# Redesigning a nanobody surface against an IS110 family transposase

The target is an IS110 family transposase from Eubacteriales, the binder a nanobody. The chemical problem is a mixed surface: glycine-rich loops that expose backbone, a hydrophobic patch, and acidic side chains scattered around both. A binder must satisfy exposed polar groups while still burying greasy ones.

Target sequence: MYNAVGIDVSKGKSTVAVLQPAGVIIRKPFNVNHTSSELDELAKYIGSLEGETRVVLECTGRYHEPVVKTLSEAGLFVSAVNPHLIKNFGNNSIRKVKSDPADAKKIARYTLATKIKHVAKN

Starting nanobody: QVQLVESGGGLVQPGGSLRLSCVDSRSIVSSSFVNWYRQAPGKERELVAALTLKGNPYYADSVKGRFTISRDNAKNTVYLQMRDLKPEDTAVYYCNLKSRSSPYSQPWGQGTQVTVSS

Co-folded model of the target and the binder:
């Protein structure tokens, strides 16, 4: 069992969702600007979560690179995945909610449903 | 998996100092996000300090300025230097590691008891 951290990356900011096993949300989705101080605080928060923790985000041009770099350099397990895999996961729903918090939750749910290989850099 | 052994706890008077150690049998300290937690009787386990792989420390407000987290990669050891100890610091202290190469978190060890008695 593990915590799933889904990050919906945009230009200059991200929305973060954290789910416990069985999809339980332990904190409302929140925004993080891509400043060094806010990304360092995000790394602190994620690293302090009790238990096994996986961080997943979509590869979206180059906007995800500072997020992956900061979290990986902090010592966290981070995976950047192909957006098509996540897009297809959610398309089974009769209704699709489109918003940054919903996208972050979808990414986190994808992580709980699948095994993700490590993609982190030094 | 990785085996962590906490030590260095004991009985100390208020204002005293202790240095806790956490030794890692698998030598992953140098590649890990490191946490110290504590748990007092009847309370939930709480984060006390964390240290990123790059060496950025983080502290709970209740211990900031009094506790210092560090690591010695050559000895595969993590330390928590505690100064100006208060009765409120009485708890069992645990270390825990996260690795960027695996999502697995270690089982909790036995911890080390710190008792601050006036």
């Amino acid at each position: 069992m593990y915590n799933a951290v889904g990050i919906d990356v945009s230009k200059g900011k991200s929305t973060v969702a954290v789910l416990q096993p069985a999809g339980v949300i332990i904190r409302k989705p929140f925004n993080v600007n891509h400043t060094s101080s806010e990304l360092d605080e995000l790394a602190k928060y994620i690293g302090s979560l009790e238990g096994e923790t996986r961080v997943v985000l979509e590869c979206t041009g180059r906007y995800h690179e500072p997020v992956v770099k900061t979290l990986s350099e902090a010592g966290l397990f981070v995976s950047a995945v192909n957006p098509h895999l996540i897009k297809n996961f959610g398309n089974n729903s009769i209704r699709k909610v489109k918003s940054d918090p919903a996208d972050a939750k979808k990414i986190a749910r994808y992580t709980l449903a699948t095994k993700i290989k490590h993609v982190a850099k030094n | 998996q990785v085996q962590l052994v906490e030590s260095g706890g004991g009985l100390v008077q208020p204002g005293g100092s202790l240095r806790l150690s956490c030794v890692d049998s698998r030598s992953i300290v140098s590649s890990s996000f490191v946490n110290w937690y504590r748990q007092a009787p009847g309370k939930e386990r709480e984060l006390v300090a964390a240290l990123t792989l790059k060496g950025n420390p983080y502290y709970a407000d209740s211990v900031k300025g009094r506790f210092t987290i560090s690591r010695d990669n050559a000895k595969n050891t993590v330390y928590l230097q505690m100064r100006d100890l208060k009765p409120e610091d009485t708890a069992v202290y645990y270390c825990n590691l996260k690795s960027r190469s695996s999502p697995y978190s270690q089982p909790w060890g036995q911890g080390t008891q710190v008792t601050v008695s006036s």

In the starting model, F33 of the binder's first loop (CDR1) covers target residues K44, G47, A74, G75 and L76. The second loop (CDR2) runs along E73 to G75, and the third (CDR3) spans G47 to R54 and G75 to F77. Framework residue R45 forms a salt bridge with target E50.

Structures and binding effects here are all computed, not measured, and would need experiments to confirm them. Each step makes one change to the current lead, which at first is the starting nanobody.

## Step 1: S to G at position 101

S101 lies in CDR3, where its small polar side chain only grazes target residues F77 and H118. The change to glycine removes that side chain. It is predicted to destabilize the complex, so the starting nanobody remains the current lead. The model finds no reliable placement for G101; glycine's added flexibility may make this part of the loop harder to hold in place.

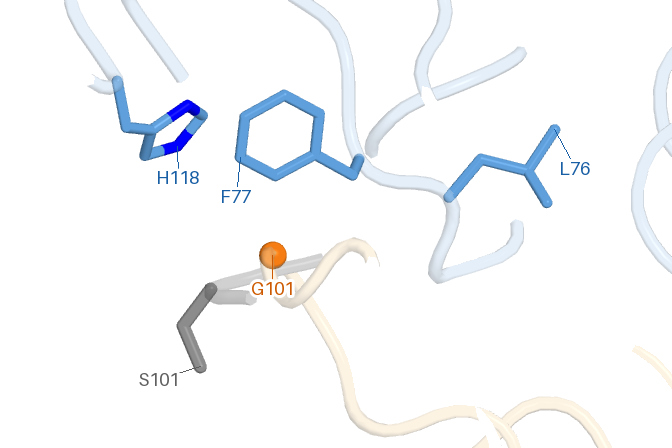
Close-up of S to G at position 101, with the old side chain gray, the new one orange and target residues L76, F77 and H118 blue. Each close-up shows one of several predicted models, with close polar atoms joined by dashes; the text counts only contacts that most of the models share.

## Step 2: P to F at position 103

P103, also in CDR3, rests against target residues E52, R54 and F77. Phenylalanine replaces its compact ring with a larger aromatic one. Predicted binding is weaker, and the change is dropped. F103 has no dependable position in the model, so the contacts cannot say why an aromatic ring fares worse beside F77.

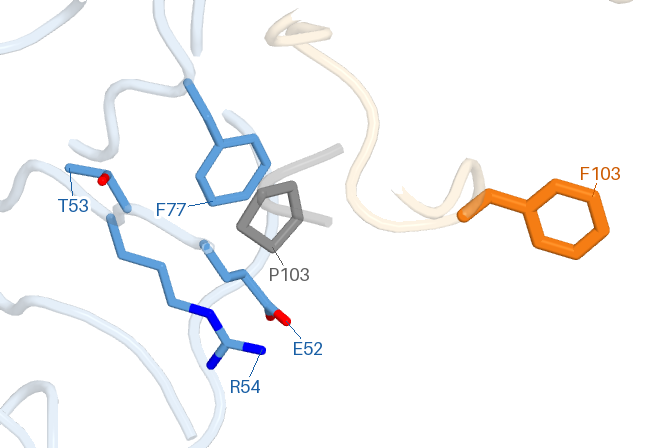
Close-up of P to F at position 103, the variant laid onto the earlier design's pose, with target residues E52, T53, R54 and F77.

## Step 3: P to R at position 103

The same proline, with the same three neighbors, now gives way to a long, positively charged arginine. Predicted binding is essentially unchanged, and the current lead stands. R103 makes no lasting contact with the target. Elsewhere, K98 gains a hydrogen bond to T53 and R100 packs against F77, while K98 loses its bond to the G47 backbone and R100 its backbone pairing with G75. These gains and losses may roughly cancel.

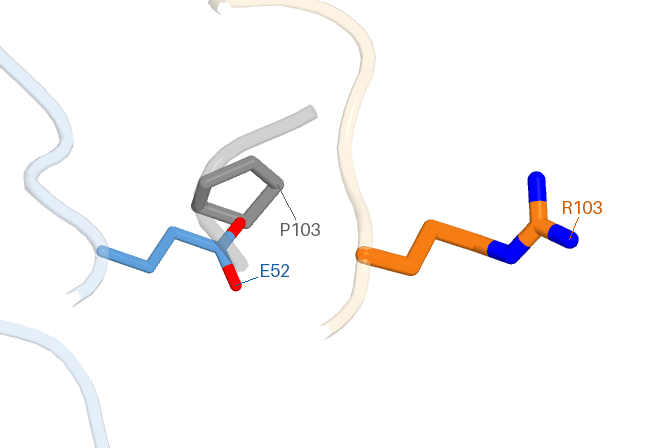
Close-up of P to R at position 103, the old binder laid onto the new pose, with target residue E52.

## Step 4: S to Y at position 105

Near the end of CDR3, S105 sits against target residues G51 and E52. Tyrosine adds a large aromatic ring that keeps a hydroxyl group. The change is predicted to leave stability about where it was, and it is not kept. Y105 still leans on E52 but no longer on G51, so the extra bulk appears to bring no additional contact.

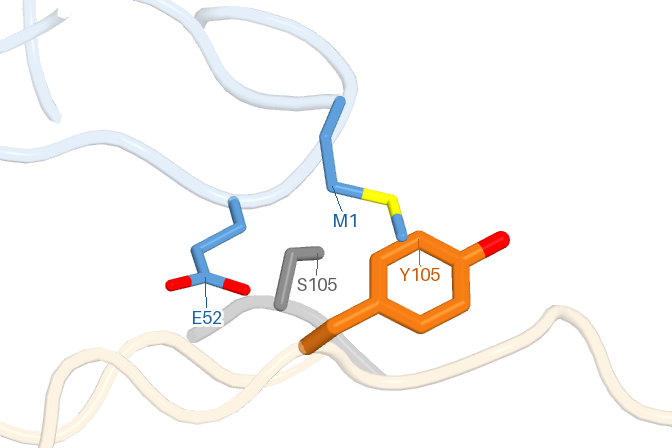
Close-up of S to Y at position 105, the old binder laid onto the new pose, with target residues M1 and E52.

## Step 5: S to L at position 101

Back at position 101, the serine that grazes F77 and H118 becomes leucine, a larger and hydrophobic residue. This change is predicted to stabilize the complex and becomes the current lead. L101 itself only skims F77, though a greasy side chain plausibly suits that neighbor better than a polar one. Nearby, N35 gains a hydrogen bond to S48 and K98 packs on L76, while K98 and R100 lose bonds to the backbones of G51 and S72.

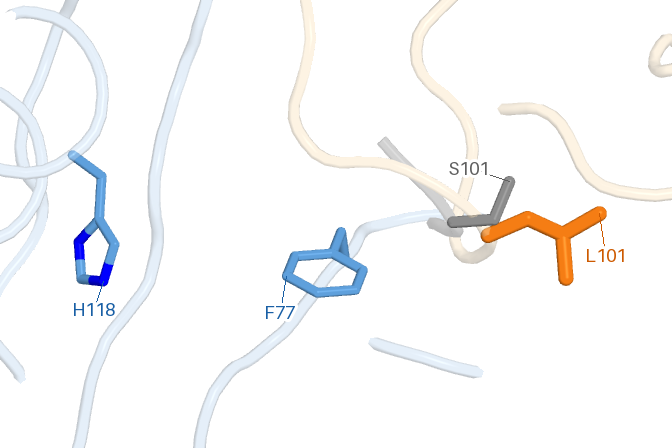
Close-up of S to L at position 101, with target residues F77 and H118.

## Step 6: P to V at position 103

In the current lead, P103 packs on target F77 alone. Valine is similar in size and also hydrophobic, but lacks proline's rigid ring. Predicted binding is much weaker, so P103 stays. The model cannot place V103 with confidence. Hydrophobicity alone evidently does not replace proline here; the lost rigidity may matter.

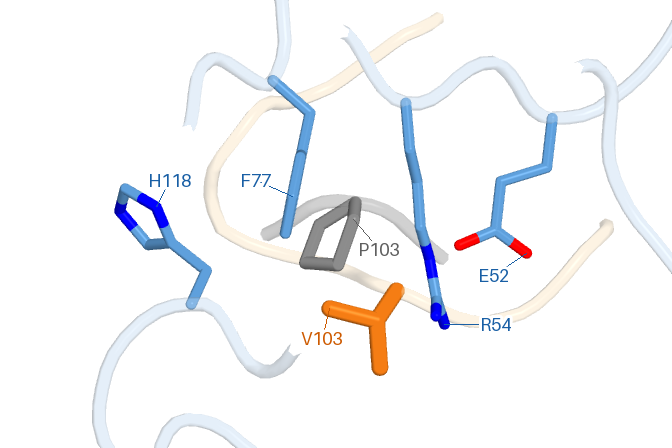
Close-up of P to V at position 103, with target residues E52, R54, F77 and H118.

## Step 7: K to T at position 98

K98 opens the CDR3 contact. Its side chain hydrogen-bonds to the backbone of target residues G47 and L49 and packs on G47 and L76. Threonine is polar too, but short and uncharged. The change is predicted to destabilize the complex severely and is rejected. T98 has no trustworthy pose; it is probably too short to cover what lysine reaches.

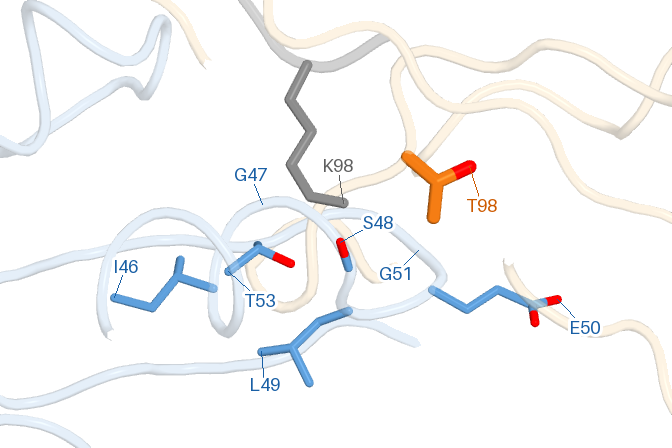
Close-up of K to T at position 98, the variant laid onto the earlier design's pose, with target residues I46, G47, S48, L49, E50, G51 and T53.

## Step 8: F to A at position 33

F33, in CDR1, lies across target residues K44, G47, A74, G75 and L76. Alanine keeps only a stub of that aromatic side chain. A large loss of stability is predicted, and F33 is retained. No confident position emerges for A33. The likely reason is size: a methyl group cannot fill the space of an aromatic ring.

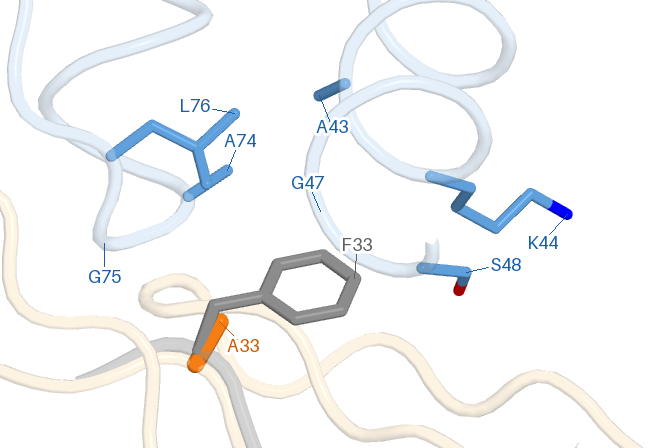
Close-up of F to A at position 33, the variant laid onto the earlier design's pose, with target residues A43, K44, G47, S48, A74, G75 and L76.

## Step 9: K to T at position 54

In CDR2, K54 rests against the acidic target residue E73. Threonine shortens the side chain and removes its positive charge. Predicted binding is weaker, and the lysine is kept. T54 still touches E73, so the contact survives, but its favorable charge pairing presumably does not. N35 also loses its hydrogen bond to S48, while K98 gains one to the G51 backbone.

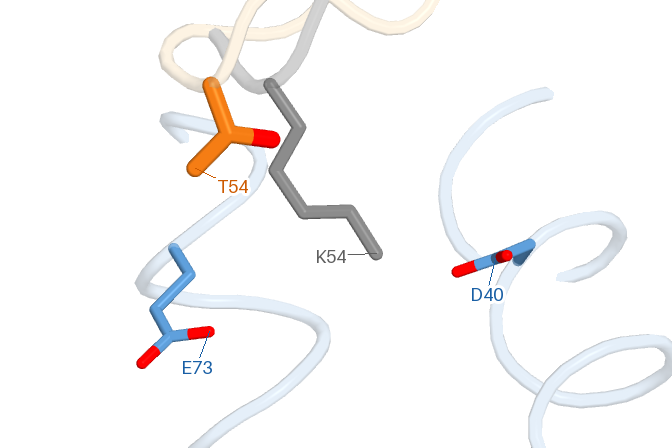
Close-up of K to T at position 54, with target residues D40 and E73.

## Step 10: R to Y at position 100

R100, in CDR3, pairs backbone to backbone with target G75 and packs on G75 and L76. Tyrosine exchanges its long, charged chain for an aromatic ring. The complex is predicted to be far less stable, and the change is discarded. Y100 merely brushes G75, L76 and F77, and the backbone pairing is gone. New hydrogen bonds from K54, K98 and Y104 do not make up the difference; the ring seems a poor substitute for arginine's flexible reach.

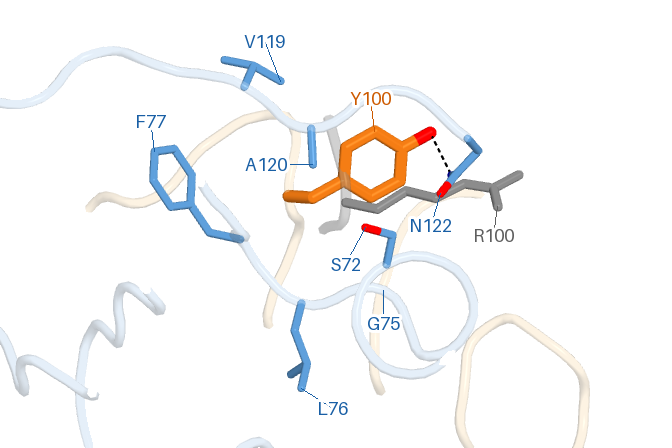
Close-up of R to Y at position 100, with target residues S72, G75, L76, F77, V119, A120 and N122.

## Step 11: K to E at position 98

K98 again holds the backbone of G47 and L49 and packs on G47 and L76. Glutamate keeps some length but reverses the charge. Predicted binding falls sharply, leaving the current lead in place. The model gives E98 no confident placement. A negative charge close to target E50 and E52 is likely to be repelled.

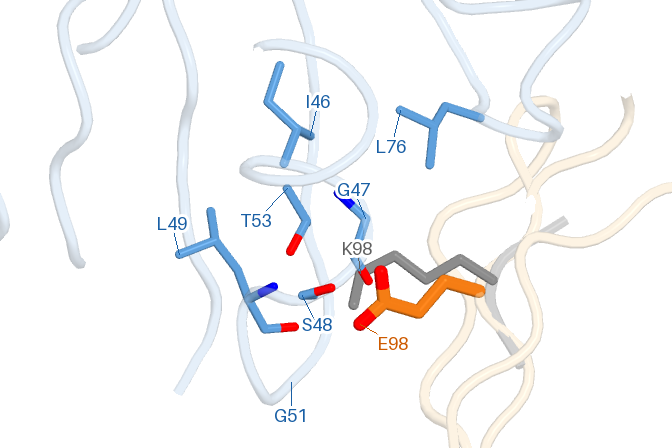
Close-up of K to E at position 98, the variant laid onto the earlier design's pose, with target residues I46, G47, S48, L49, G51, T53 and L76.

## Step 12: S to R at position 102

S102 sits midway along CDR3 and just reaches target F77. Arginine is far larger and positively charged. The change is predicted to destabilize the complex, and S102 stays. R102 touches F77 no more firmly than serine did, so its bulk and charge seem to go unrewarded. K98 and R100 gain bonds to the backbones of G51 and S72, but N35 loses its bond to S48.

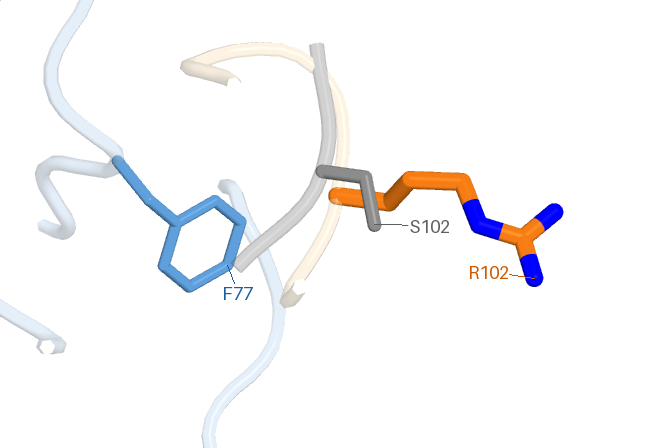
Close-up of S to R at position 102, with target residue F77.

## Step 13: Y to G at position 104

Y104, another CDR3 residue, lies lightly against target residues E52 and R54. Glycine strips away its aromatic side chain. Predicted binding is weaker, and the tyrosine is kept. G104 grazes only E52. Although P103 now packs on E52, F33 loses G75 and K98 loses L76, perhaps because glycine leaves the loop more flexible.

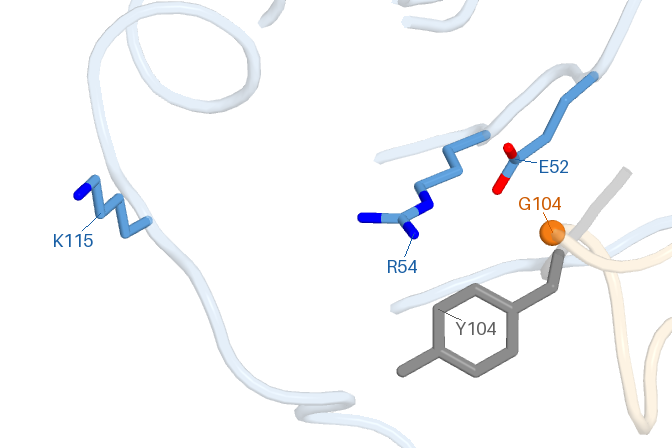
Close-up of Y to G at position 104, with target residues E52, R54 and K115.

## Step 14: R to V at position 100

The arginine paired with the G75 backbone and packed on G75 and L76 is now replaced by valine, which is short, hydrophobic and uncharged. This is predicted to destabilize the complex greatly, so R100 remains. V100 cannot be placed reliably. Valine may simply be too short to provide arginine's coverage.

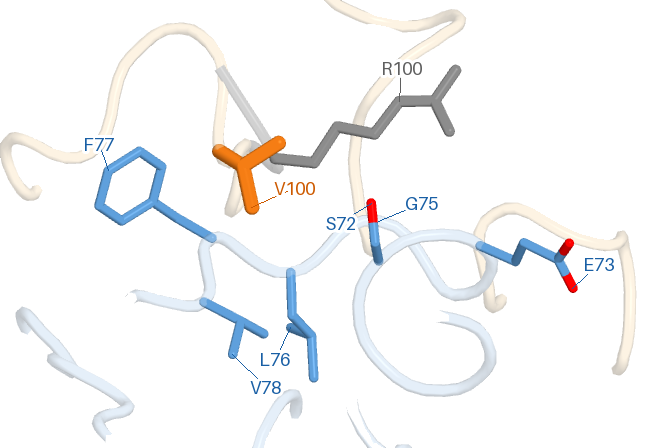
Close-up of R to V at position 100, the variant laid onto the earlier design's pose, with target residues S72, E73, G75, L76, F77 and V78.

## Step 15: L to A at position 53

L53, in CDR2, packs on target residues E73, A74 and G75 and pairs with A74 through its backbone. Alanine trims the side chain but stays hydrophobic. Predicted binding is stronger, and A53 joins L101 in the current lead. A53 keeps the backbone pairing and its packing on A74, while S99 gains a backbone pairing with G75. The smaller side chain may let the two surfaces fit more closely.

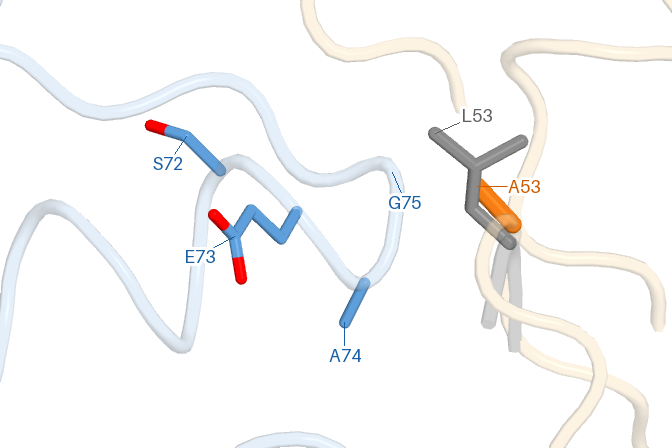
Close-up of L to A at position 53, with target residues S72, E73, A74 and G75.

## Step 16: S to N at position 105

S105 now packs on target residues G51 and E52 and hydrogen-bonds to the E52 backbone. Asparagine is larger but still polar and uncharged. No clear shift in stability is predicted, and serine is retained. N105 keeps the packing but loses the hydrogen bond, which suggests that this bond contributes little.

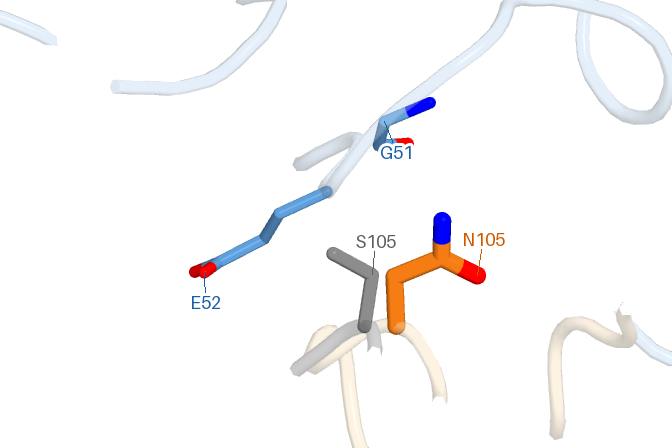
Close-up of S to N at position 105, with target residues G51 and E52.

## Step 17: N to S at position 56

N56, in CDR2, comes only loosely near target D40. Serine is smaller and offers a hydroxyl group instead of an amide. The change is predicted to stabilize the complex, and it is carried forward. S56 hydrogen-bonds to both D40 and K44, T52 now packs on K44, and the P57 backbone bonds to K44. Y58 and R100 each lose a packing contact. The compact hydroxyl probably suits this charged pair better.

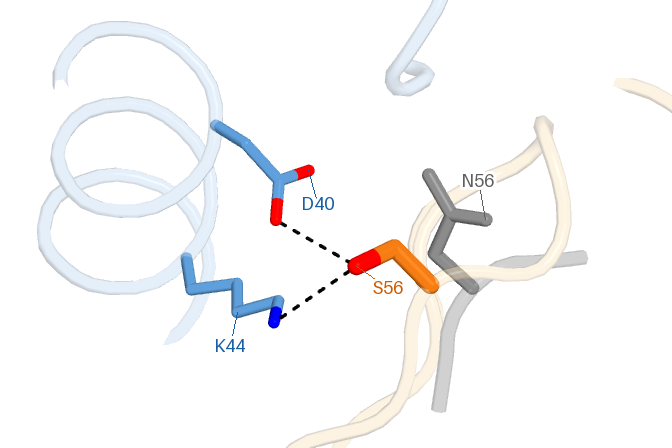
Close-up of N to S at position 56, with target residues D40 and K44.

## The final design

The best design carries L101, A53 and S56. Its predicted binding is much stronger than that of the starting nanobody, though confidence in the modelled interface is only moderate.

Final nanobody: QVQLVESGGGLVQPGGSLRLSCVDSRSIVSSSFVNWYRQAPGKERELVAALTAKGSPYYADSVKGRFTISRDNAKNTVYLQMRDLKPEDTAVYYCNLKSRLSPYSQPWGQGTQVTVSS

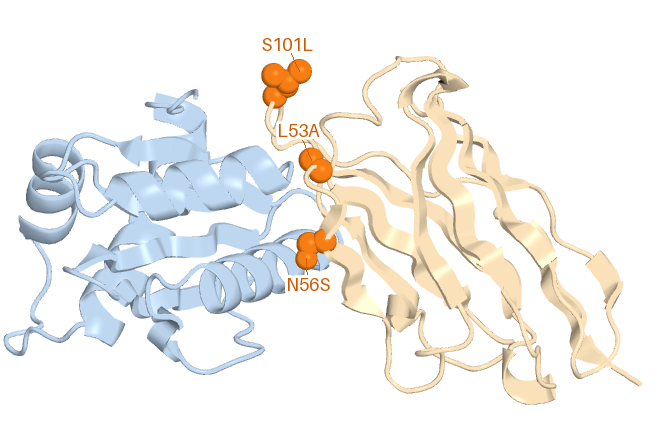
The whole final complex, with the target pale blue, the binder pale orange and the side chains that differ from the start shown as orange spheres.

## What this target wants from a binder

The predictions favor a large aromatic residue at position 33, over K44, G47 and the A74 to L76 stretch; alanine there costs a great deal. They favor lysine at 98, where both a short polar residue and an acidic one fail badly, and arginine at 100, where neither tyrosine nor valine serves. A positive charge at 54 suits E73.

Smaller gains come from fit. Alanine at 53 preserves the backbone pairing with less bulk, serine at 56 reaches D40 and K44, and leucine at 101 does better than serine or glycine, though its own contacts are too slight to explain why.

Proline is the safest choice at 103: arginine merely matches it, while phenylalanine and especially valine do worse. Position 105 tolerates serine, tyrosine or asparagine about equally. Best avoided, on these predictions, are glycine at 101 or 104, arginine at 102, and any loss of positive charge at 54, 98 or 100.